# Side-chain edits in a minibinder against a Stenotrophomonas DUF4145 domain-containing protein

The target is a DUF4145 domain-containing protein from Stenotrophomonas.

Target sequence: MAKRIEVESLAGLEHLVAALETEDVLGAVLRAQLQVEQQIELFLVANVADDMWEVAGSLPQNFSHKVALAAALGFPKELCFAATALNQIRNKFAHRAGWTLKQPDIDNLVDKYETARAAVDPEFYEMRKSSIRVHSRGGEKIDFGTKGPEWDFKMVSGGIVSLIVKYLVMQNLENGFGLP

Starting binder: MIEFLIKELSEDSEEDIKDLLEKLKEYAKSGNKNNEDFKDFVDDFMDLIEDGPDVLEVLLLMNIFIYLIIWYKKQQ

In silico complex, binder last:
Amino acid sequence: MAKRIEVESLAGLEHLVAALETEDVLGAVLRAQLQVEQQIELFLVANVADDMWEVAGSLPQNFSHKVALAAALGFPKELCFAATALNQIRNKFAHRAGWTLKQPDIDNLVDKYETARAAVDPEFYEMRKSSIRVHSRGGEKIDFGTKGPEWDFKMVSGGIVSLIVKYLVMQNLENGFGLP
Amino acid sequence: MIEFLIKELSEDSEEDIKDLLEKLKEYAKSGNKNNEDFKDFVDDFMDLIEDGPDVLEVLLLMNIFIYLIIWYKKQQ
Repeated sequence: MAKRIEVESLAGLEHLVAALETEDVLGAVLRAQLQVEQQIELFLVANVADDMWEVAGSLPQNFSHKVALAAALGFPKELCFAATALNQIRNKFAHRAGWTLKQPDIDNLVDKYETARAAVDPEFYEMRKSSIRVHSRGGEKIDFGTKGPEWDFKMVSGGIVSLIVKYLVMQNLENGFGLP
Repeated sequence: MIEFLIKELSEDSEEDIKDLLEKLKEYAKSGNKNNEDFKDFVDDFMDLIEDGPDVLEVLLLMNIFIYLIIWYKKQQ
């Protein structure tokens, strides 16, 4: 049986909220990827057998190795594909000076989001019907697809993080989070 | 922290969350460890999240939910 994630470890999403509202796209990419990686690590720690630590000592440091191990331990493959697609965008920003998001990058990321949503949480919001209300801009509502790929990226990356955190929360509510 | 996070919500969501918070406080105060009451709270909160297509609002609601569970756990 999978081990319990401590609910305290899932806290702290306010930093991503701030990044999505007040930082440029590079900051949003870095914050979203950090959040996804931490969530996958929480899944791994909860699901790796205790005797593995006697052999391995620690989790893999490489993101793609973390995702592969998580998939082997039962993390939904569709969430793995979405997390990988986000990481690929982070890598492009990190390694290609002047690289900018283009529509095909967004279309691919949305496809991965929707595939994951359909598989793990079909009642969750559809990305292309979503919006982002930006408090730092006087409560301006930006509908998906209307303000360019950088805003679309912020929305879909927030969606991927939300799907993953909700998945982890609901899995651990079945385990009780230490509640009766 | 929760009060600060709630203030970042839209007025409609803020009101709904305050109603849910009072419901959760009643469960905690009664000393009732009935899983059905807690499950009803979770269902109501998740319905609120599922009705909201605003990306930031949903992320804020998930964050608030996590902190409410932490608080509720401490009351037990």

All structures and binding changes described here are computed, and none is a laboratory measurement.

## Trial 1: P53F/L56Q

Binder Pro53, in the loop before helix 4, shares a backbone hydrogen bond with target Ser131, while binder Leu56 lies against the target's Val17, Leu20, Glu21 and Ile132. Built from the starting binder, the first parent sequence, P53F/L56Q is predicted to be the weaker binder.

Phe53 keeps the backbone bond. Gln56 hydrogen-bonds to target Glu21 and His135 but leaves Leu20 and Ile132. Polar bonds may poorly repay that lost hydrophobic contact, although either edit could be responsible.

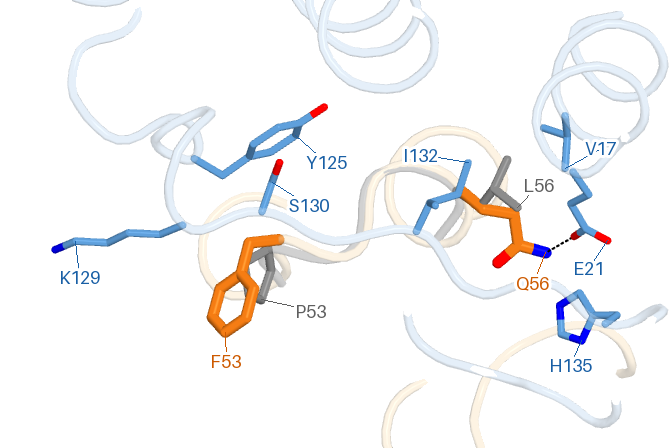
P53F/L56Q, with old side chains in gray, new ones in orange, and target residues, including Val17, Glu21, Ile132 and His135, in blue. Throughout, dashed lines are the polar contacts of just the one model drawn; the text counts only contacts that most of the models share.

## Trial 2: V42A/Y72K

Binder Val42, in helix 3, touches target Leu173, and binder Tyr72, in helix 4, rests on target Leu179. In the predictions, V42A/Y72K looks like a much worse binder than the parent sequence.

The variant cannot be placed reliably on the target, so its contacts are unknown. Shrinking one side chain and charging the other plausibly removes cover from both leucines.

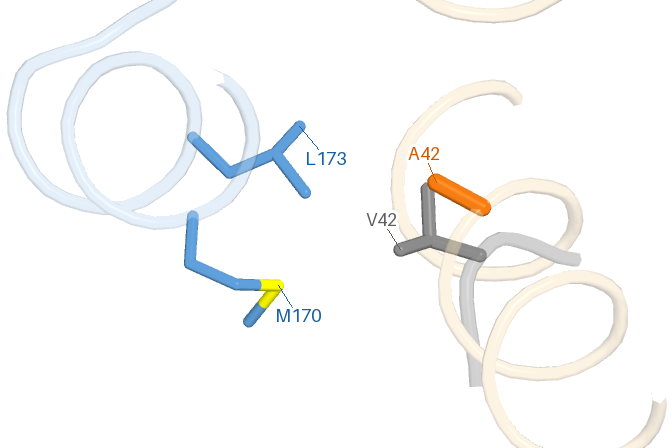
V42A beside target Met170 and Leu173.

## Trial 3: N35V/L56M

Binder Asn35, in helix 3, grazes target Pro180, and binder Leu56 occupies the patch around target Leu20 and Ile132. With N35V/L56M, binding is expected to fall sharply relative to the parent sequence.

Val35 makes no consistent contact, whereas Met56 keeps the leucine's partners. Elsewhere, binder Phe38 leaves target Leu173, and binder Lys73 loses its salt bridge to target Glu6. These changes do not readily explain so large a drop.

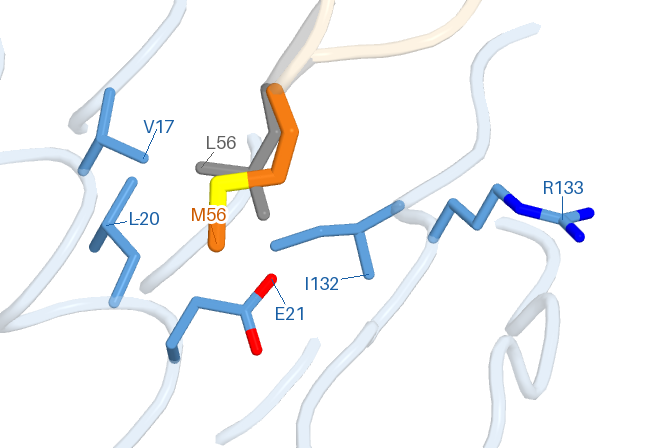
L56M among target Val17, Leu20, Glu21 and Ile132.

## Trial 4: V55M

Binder Val55, at the start of helix 4, nestles against target Tyr125, Met155 and Gly158 and shares a backbone hydrogen bond with target Ser131. Relative to the parent sequence, V55M seems to disfavor the modelled complex.

Met55 retains Tyr125 and Met155 and exchanges Gly158 for Gly159, but the Ser131 bond disappears. The longer side chain probably holds the binder's backbone away from this target strand.

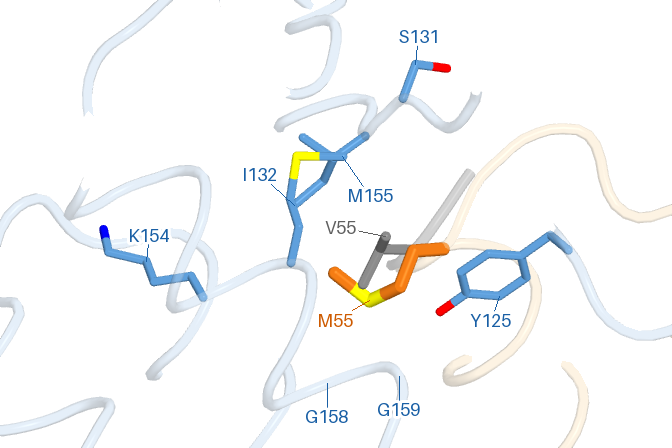
V55M near target Tyr125, Ser131, Met155, Gly158 and Gly159.

## Trial 5: I66F

Binder Ile66, midway along helix 4, meets target Leu10, Ala11 and Val169. I66F is predicted to leave the binder holding the target less tightly than the parent sequence does.

Phe66 keeps these partners and adds target Val7 and Val165, yet the binder's Phe38 and Met46 lose the target's Leu173 and Met170, respectively. The ring may gain its contacts by wedging helix 3 away.

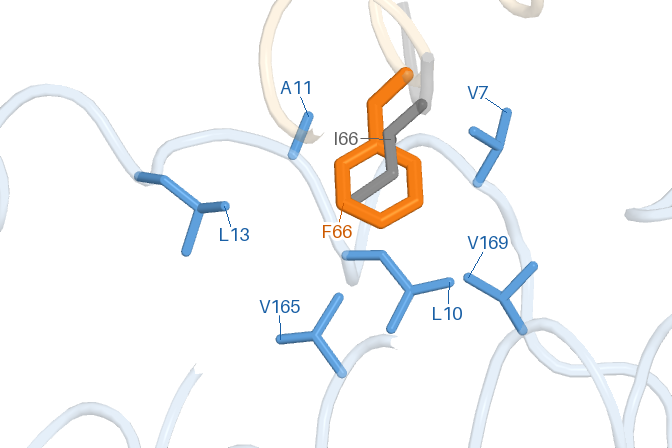
I66F among target Val7, Leu10, Ala11, Val165 and Val169.

## Trial 6: L5W

Binder Leu5, in helix 1, only brushes target Glu14. Toward the target, the L5W variant is computed to be neither stronger nor weaker than the parent sequence.

Trp5 lies more fully against Glu14, but covering a charged residue at the rim presumably offers little hydrophobic reward. The edit is not kept.

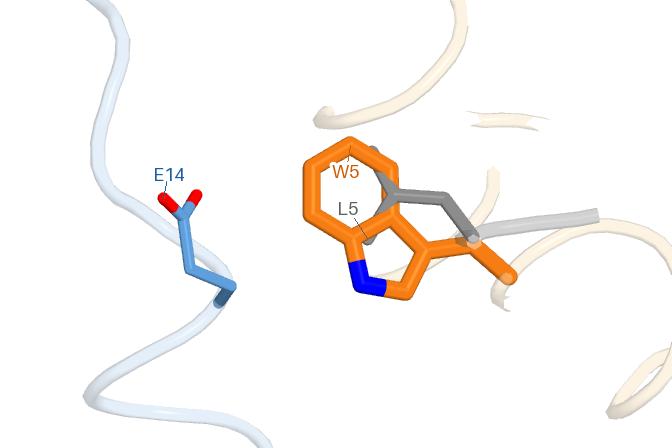
L5W beside target Glu14.

## Trial 7: L56K/Y72K

These edits place lysines at binder Leu56, which touches target Val17, Leu20, Glu21 and Ile132, and at binder Tyr72, which covers target Leu179. As modelled, the variant looks like a far worse binder than the parent sequence.

No trustworthy arrangement of the complex emerges. Burying charge against largely nonpolar surfaces is probably costly. Y72K is shared with trial 2, which makes it suspect, but it is never tested alone.

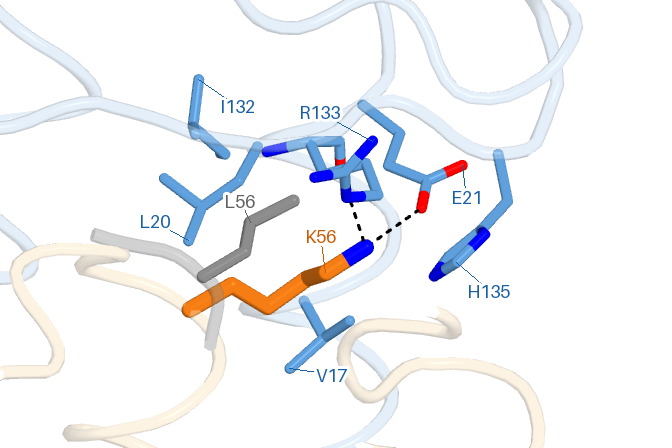
L56K near target Val17, Leu20, Glu21 and Ile132.

## Trial 8: M1S/N63E

Binder Met1 lightly touches target Glu14. Binder Asn63, in helix 4, rests on target Leu13 and hydrogen-bonds to its backbone and to Glu14. With M1S/N63E, binding is expected to increase relative to the parent sequence, and both edits are carried forward.

Ser1 has no lasting contact. Glu63 lies along target Ala11, Gly12 and Leu13, hydrogen-bonding to the backbones of Gly12 and Leu13. A target helix begins here, and its exposed amide groups should suit a carboxylate. This may outweigh the like charge of Glu14 and the lost bond between Glu14 and binder Tyr67, though neither edit is isolated.

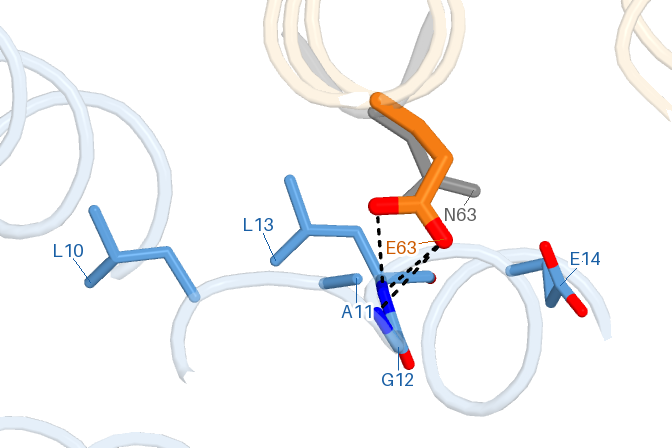
N63E beside target Ala11, Gly12, Leu13 and Glu14.

## Trial 9: I70A

Binder Ile70, late in helix 4, contacts target Val7 and Glu8. Relative to the new parent sequence, I70A is predicted to disfavor complex formation.

Ala70 reaches only Glu8, and binder Ile66 takes up contact with Val7. The smaller side chain may cover this hydrophobic spot less well in this sequence.

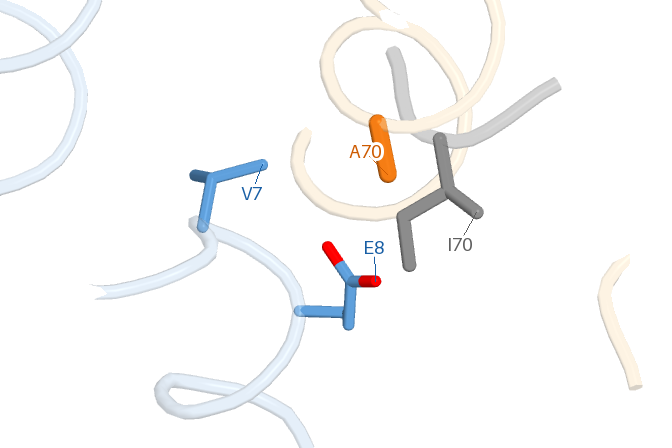
I70A beside target Val7 and Glu8.

## Trial 10: P53N

Binder Pro53 contributes only its backbone hydrogen bond to target Ser131. By prediction, P53N leaves the binder gripping the target more tightly, and the variant becomes the parent sequence.

Asn53 preserves that bond and adds one to the backbone of target Lys129. Binder Lys73 also regains its salt bridge to target Glu6, lost in trial 8. Asparagine can donate hydrogen bonds, which proline cannot, and so probably fastens the binder's loop more securely.

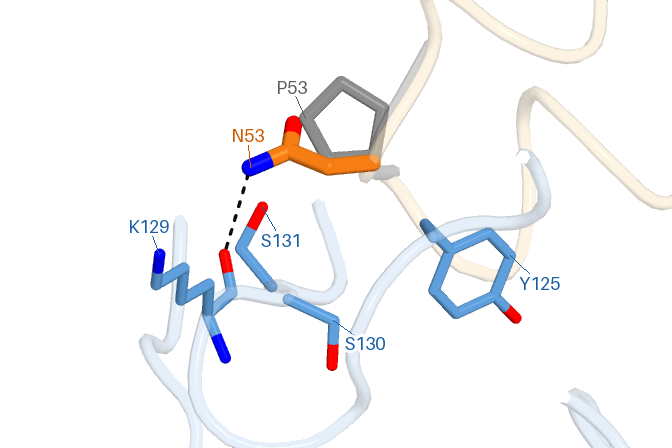
P53N near target Lys129, Ser130 and Ser131.

## Trial 11: E8R/E50D

Binder Glu8, in helix 1, skims target His135. Binder Glu50, in helix 3, forms a salt bridge with target Lys166 beside the target's acidic Asp121 and Glu123. The E8R/E50D variant is predicted to be neither stronger nor weaker than the parent sequence, and is set aside.

Arg8 pairs with target Glu21 and leans on His135. Asp50 keeps the Lys166 bridge but remains near the like charge of Glu123. The new ion pair may be too exposed to matter, or the edits may cancel.

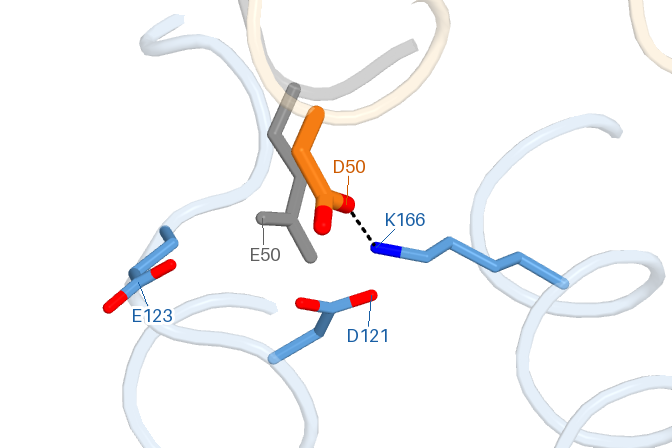
E50D near target Asp121, Glu123 and Lys166.

## Trial 12: L5N

Binder Leu5 again has only a glancing contact with target Glu14. In the modelling, L5N looks like a worse binder than the parent sequence.

Asn5 is equally marginal, so its contacts do not explain the result, although the distant bridge from binder Lys73 to target Glu6 is lost. Since tryptophan is tolerated here, a large nonpolar residue may help support the binder's own fold.

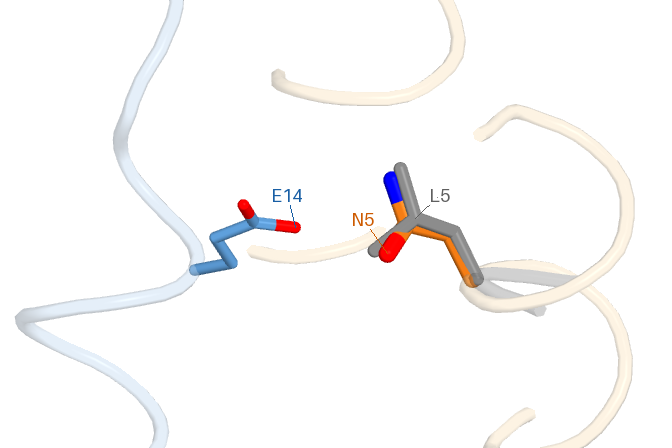
L5N beside target Glu14.

## Trial 13: E63D

Binder Glu63 runs along target Ala11, Gly12 and Leu13, hydrogen-bonding to the backbone there. With E63D, binding is expected to decrease greatly relative to the parent sequence.

Asp63 bonds to the backbones of target Gly12, Leu13 and Glu14 but loses Ala11. The binder's Phe38 and Met46 also part from the target's Leu173 and Lys166, respectively. Charge alone seems insufficient: the shorter acid may reach the backbone only by pulling the binder out of position.

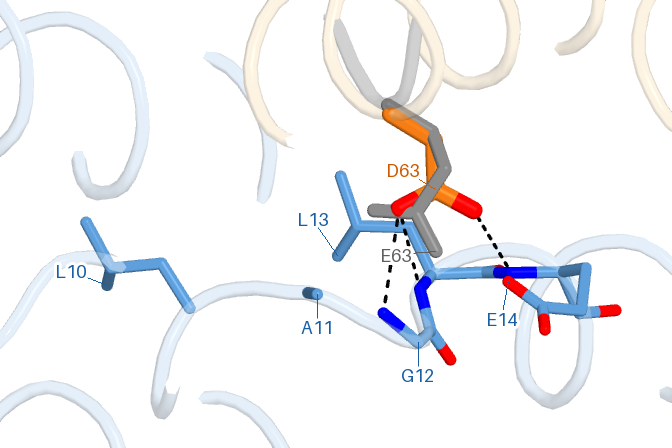
E63D beside target Ala11, Gly12, Leu13 and Glu14.

## Trial 14: M62G/I66H

In helix 4, binder Met62 lies against target Val165 and Lys166, and binder Ile66 against target Leu10, Ala11 and Val169. Relative to the parent sequence, M62G/I66H seems to strongly disfavor the computed complex.

The binder shifts on the target. Gly62 makes only faint contacts, while His66 keeps Leu10 and meets target Leu42, losing Ala11 and Val169. Removing one side chain and making its neighbor polar probably undoes the hydrophobic center, and glycine may also loosen the helix.

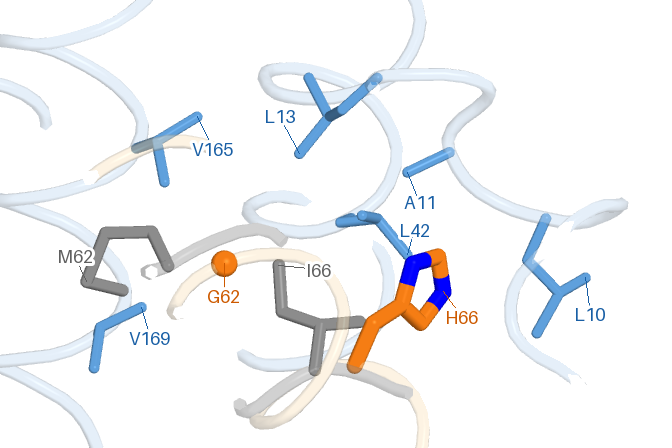
M62G/I66H near target Leu10, Leu42, Val165 and Val169, with the old binder laid onto the new pose.

## Trial 15: I70A

Binder Ile70 still contacts target Val7 and Glu8, but the parent sequence now carries Asn53. Here I70A is predicted to leave the binder holding the target about as tightly, and it is not kept.

Ala70 again loses Val7, and binder Lys73 loses its salt bridge to target Glu8. The contacts do not explain the difference from trial 9, so the value of the Val7 contact appears modest or dependent on context.

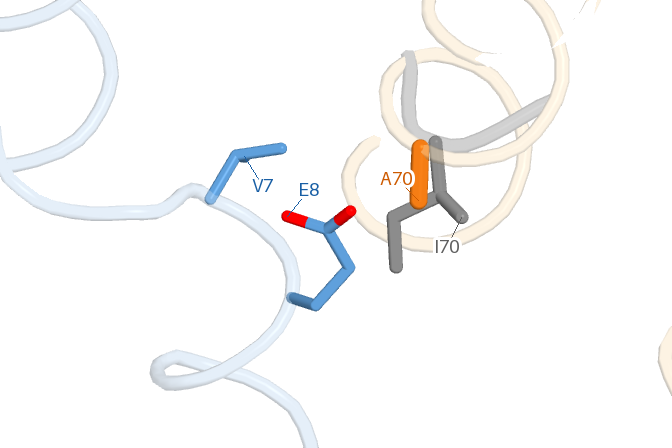
I70A next to target Val7 and Glu8.

## Trial 16: D54E/Q76D

Binder Asp54 rests on target Ile132 and Arg133 and hydrogen-bonds to the Arg133 backbone. The binder's terminal Gln76 grazes target Leu179. The D54E/Q76D variant is computed to bind neither more strongly nor more weakly than the parent sequence, which stays in place.

Glu54 trades the old contacts for salt bridges with target Arg133 and Lys141, and Asp76 makes no persistent contact. The exchange may simply be an even one.

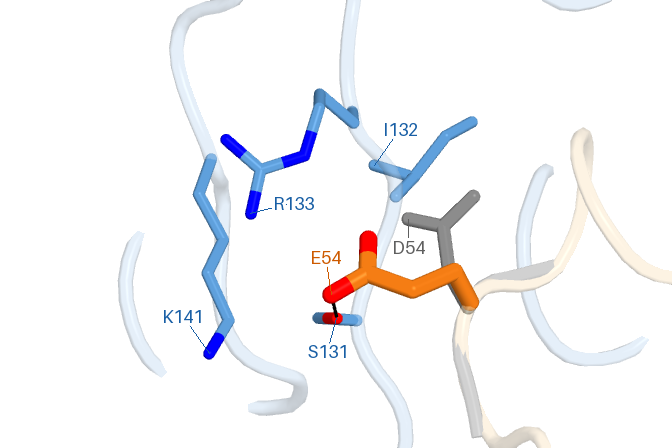
D54E near target Ile132, Arg133 and Lys141.

## Trial 17: L59Q/I70R

In helix 4, binder Leu59 sits against target Leu16 and Val17, and binder Ile70 against target Val7 and Glu8. The predictions make L59Q/I70R look like a much worse binder than the parent sequence.

Gln59 gives up its hydrophobic partners for a hydrogen bond to target Ser162, and Arg70 touches only Glu8. Because losing Val7 costs little in trial 15, the polar residue at position 59 is the likelier cause, although arginine's bulk and charge could contribute.

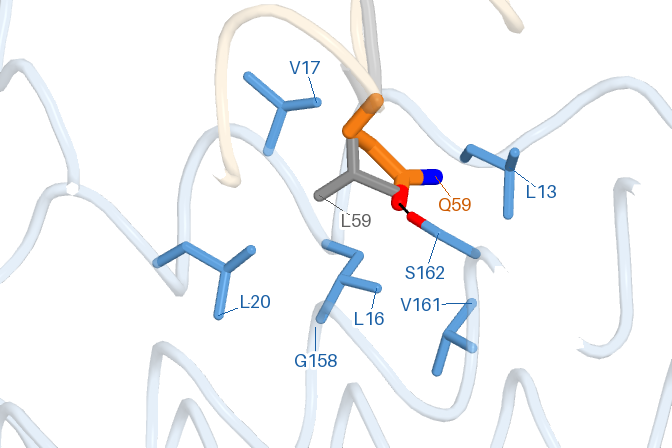
L59Q among target Leu16, Val17 and Ser162.

## The best design

The best design carries M1S/P53N/N63E. It is predicted to bind far better than the starting binder, with a confidently modelled interface.

Final binder: SIEFLIKELSEDSEEDIKDLLEKLKEYAKSGNKNNEDFKDFVDDFMDLIEDGNDVLEVLLLMEIFIYLIIWYKKQQ

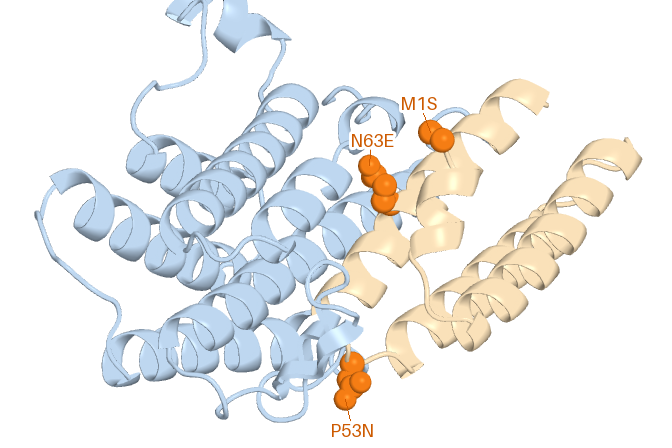
The whole final complex, with the target in pale blue, the binder in pale orange and side chains that differ from the start as orange spheres.

## What this target wants from a binder

The predictions favor a hydrophobic face on binder helix 4, built from Val55, Leu56, Leu59, Met62 and Ile66. It is flanked by the binder's Phe38, Val42 and Tyr72, which cover target Leu173 and Leu179. Fit appears to matter more than bulk, since enlarging Val55 or Ile66 weakens predicted binding. Variants that put polar or charged residues at binder positions 56, 59, 66 or 72 are all disfavored, although each carries a second edit.

The favored polar edits engage the target's backbone: binder Asn53 at target Lys129, and binder Glu63, introduced alongside Ser1, at target Gly12 and Leu13. Position 63 seems to need glutamate's reach, so aspartate is best avoided. Variants with new salt bridges at the rim bring no predicted gain, and the computed results favor keeping a large nonpolar residue at binder position 5 and, less firmly, isoleucine at position 70.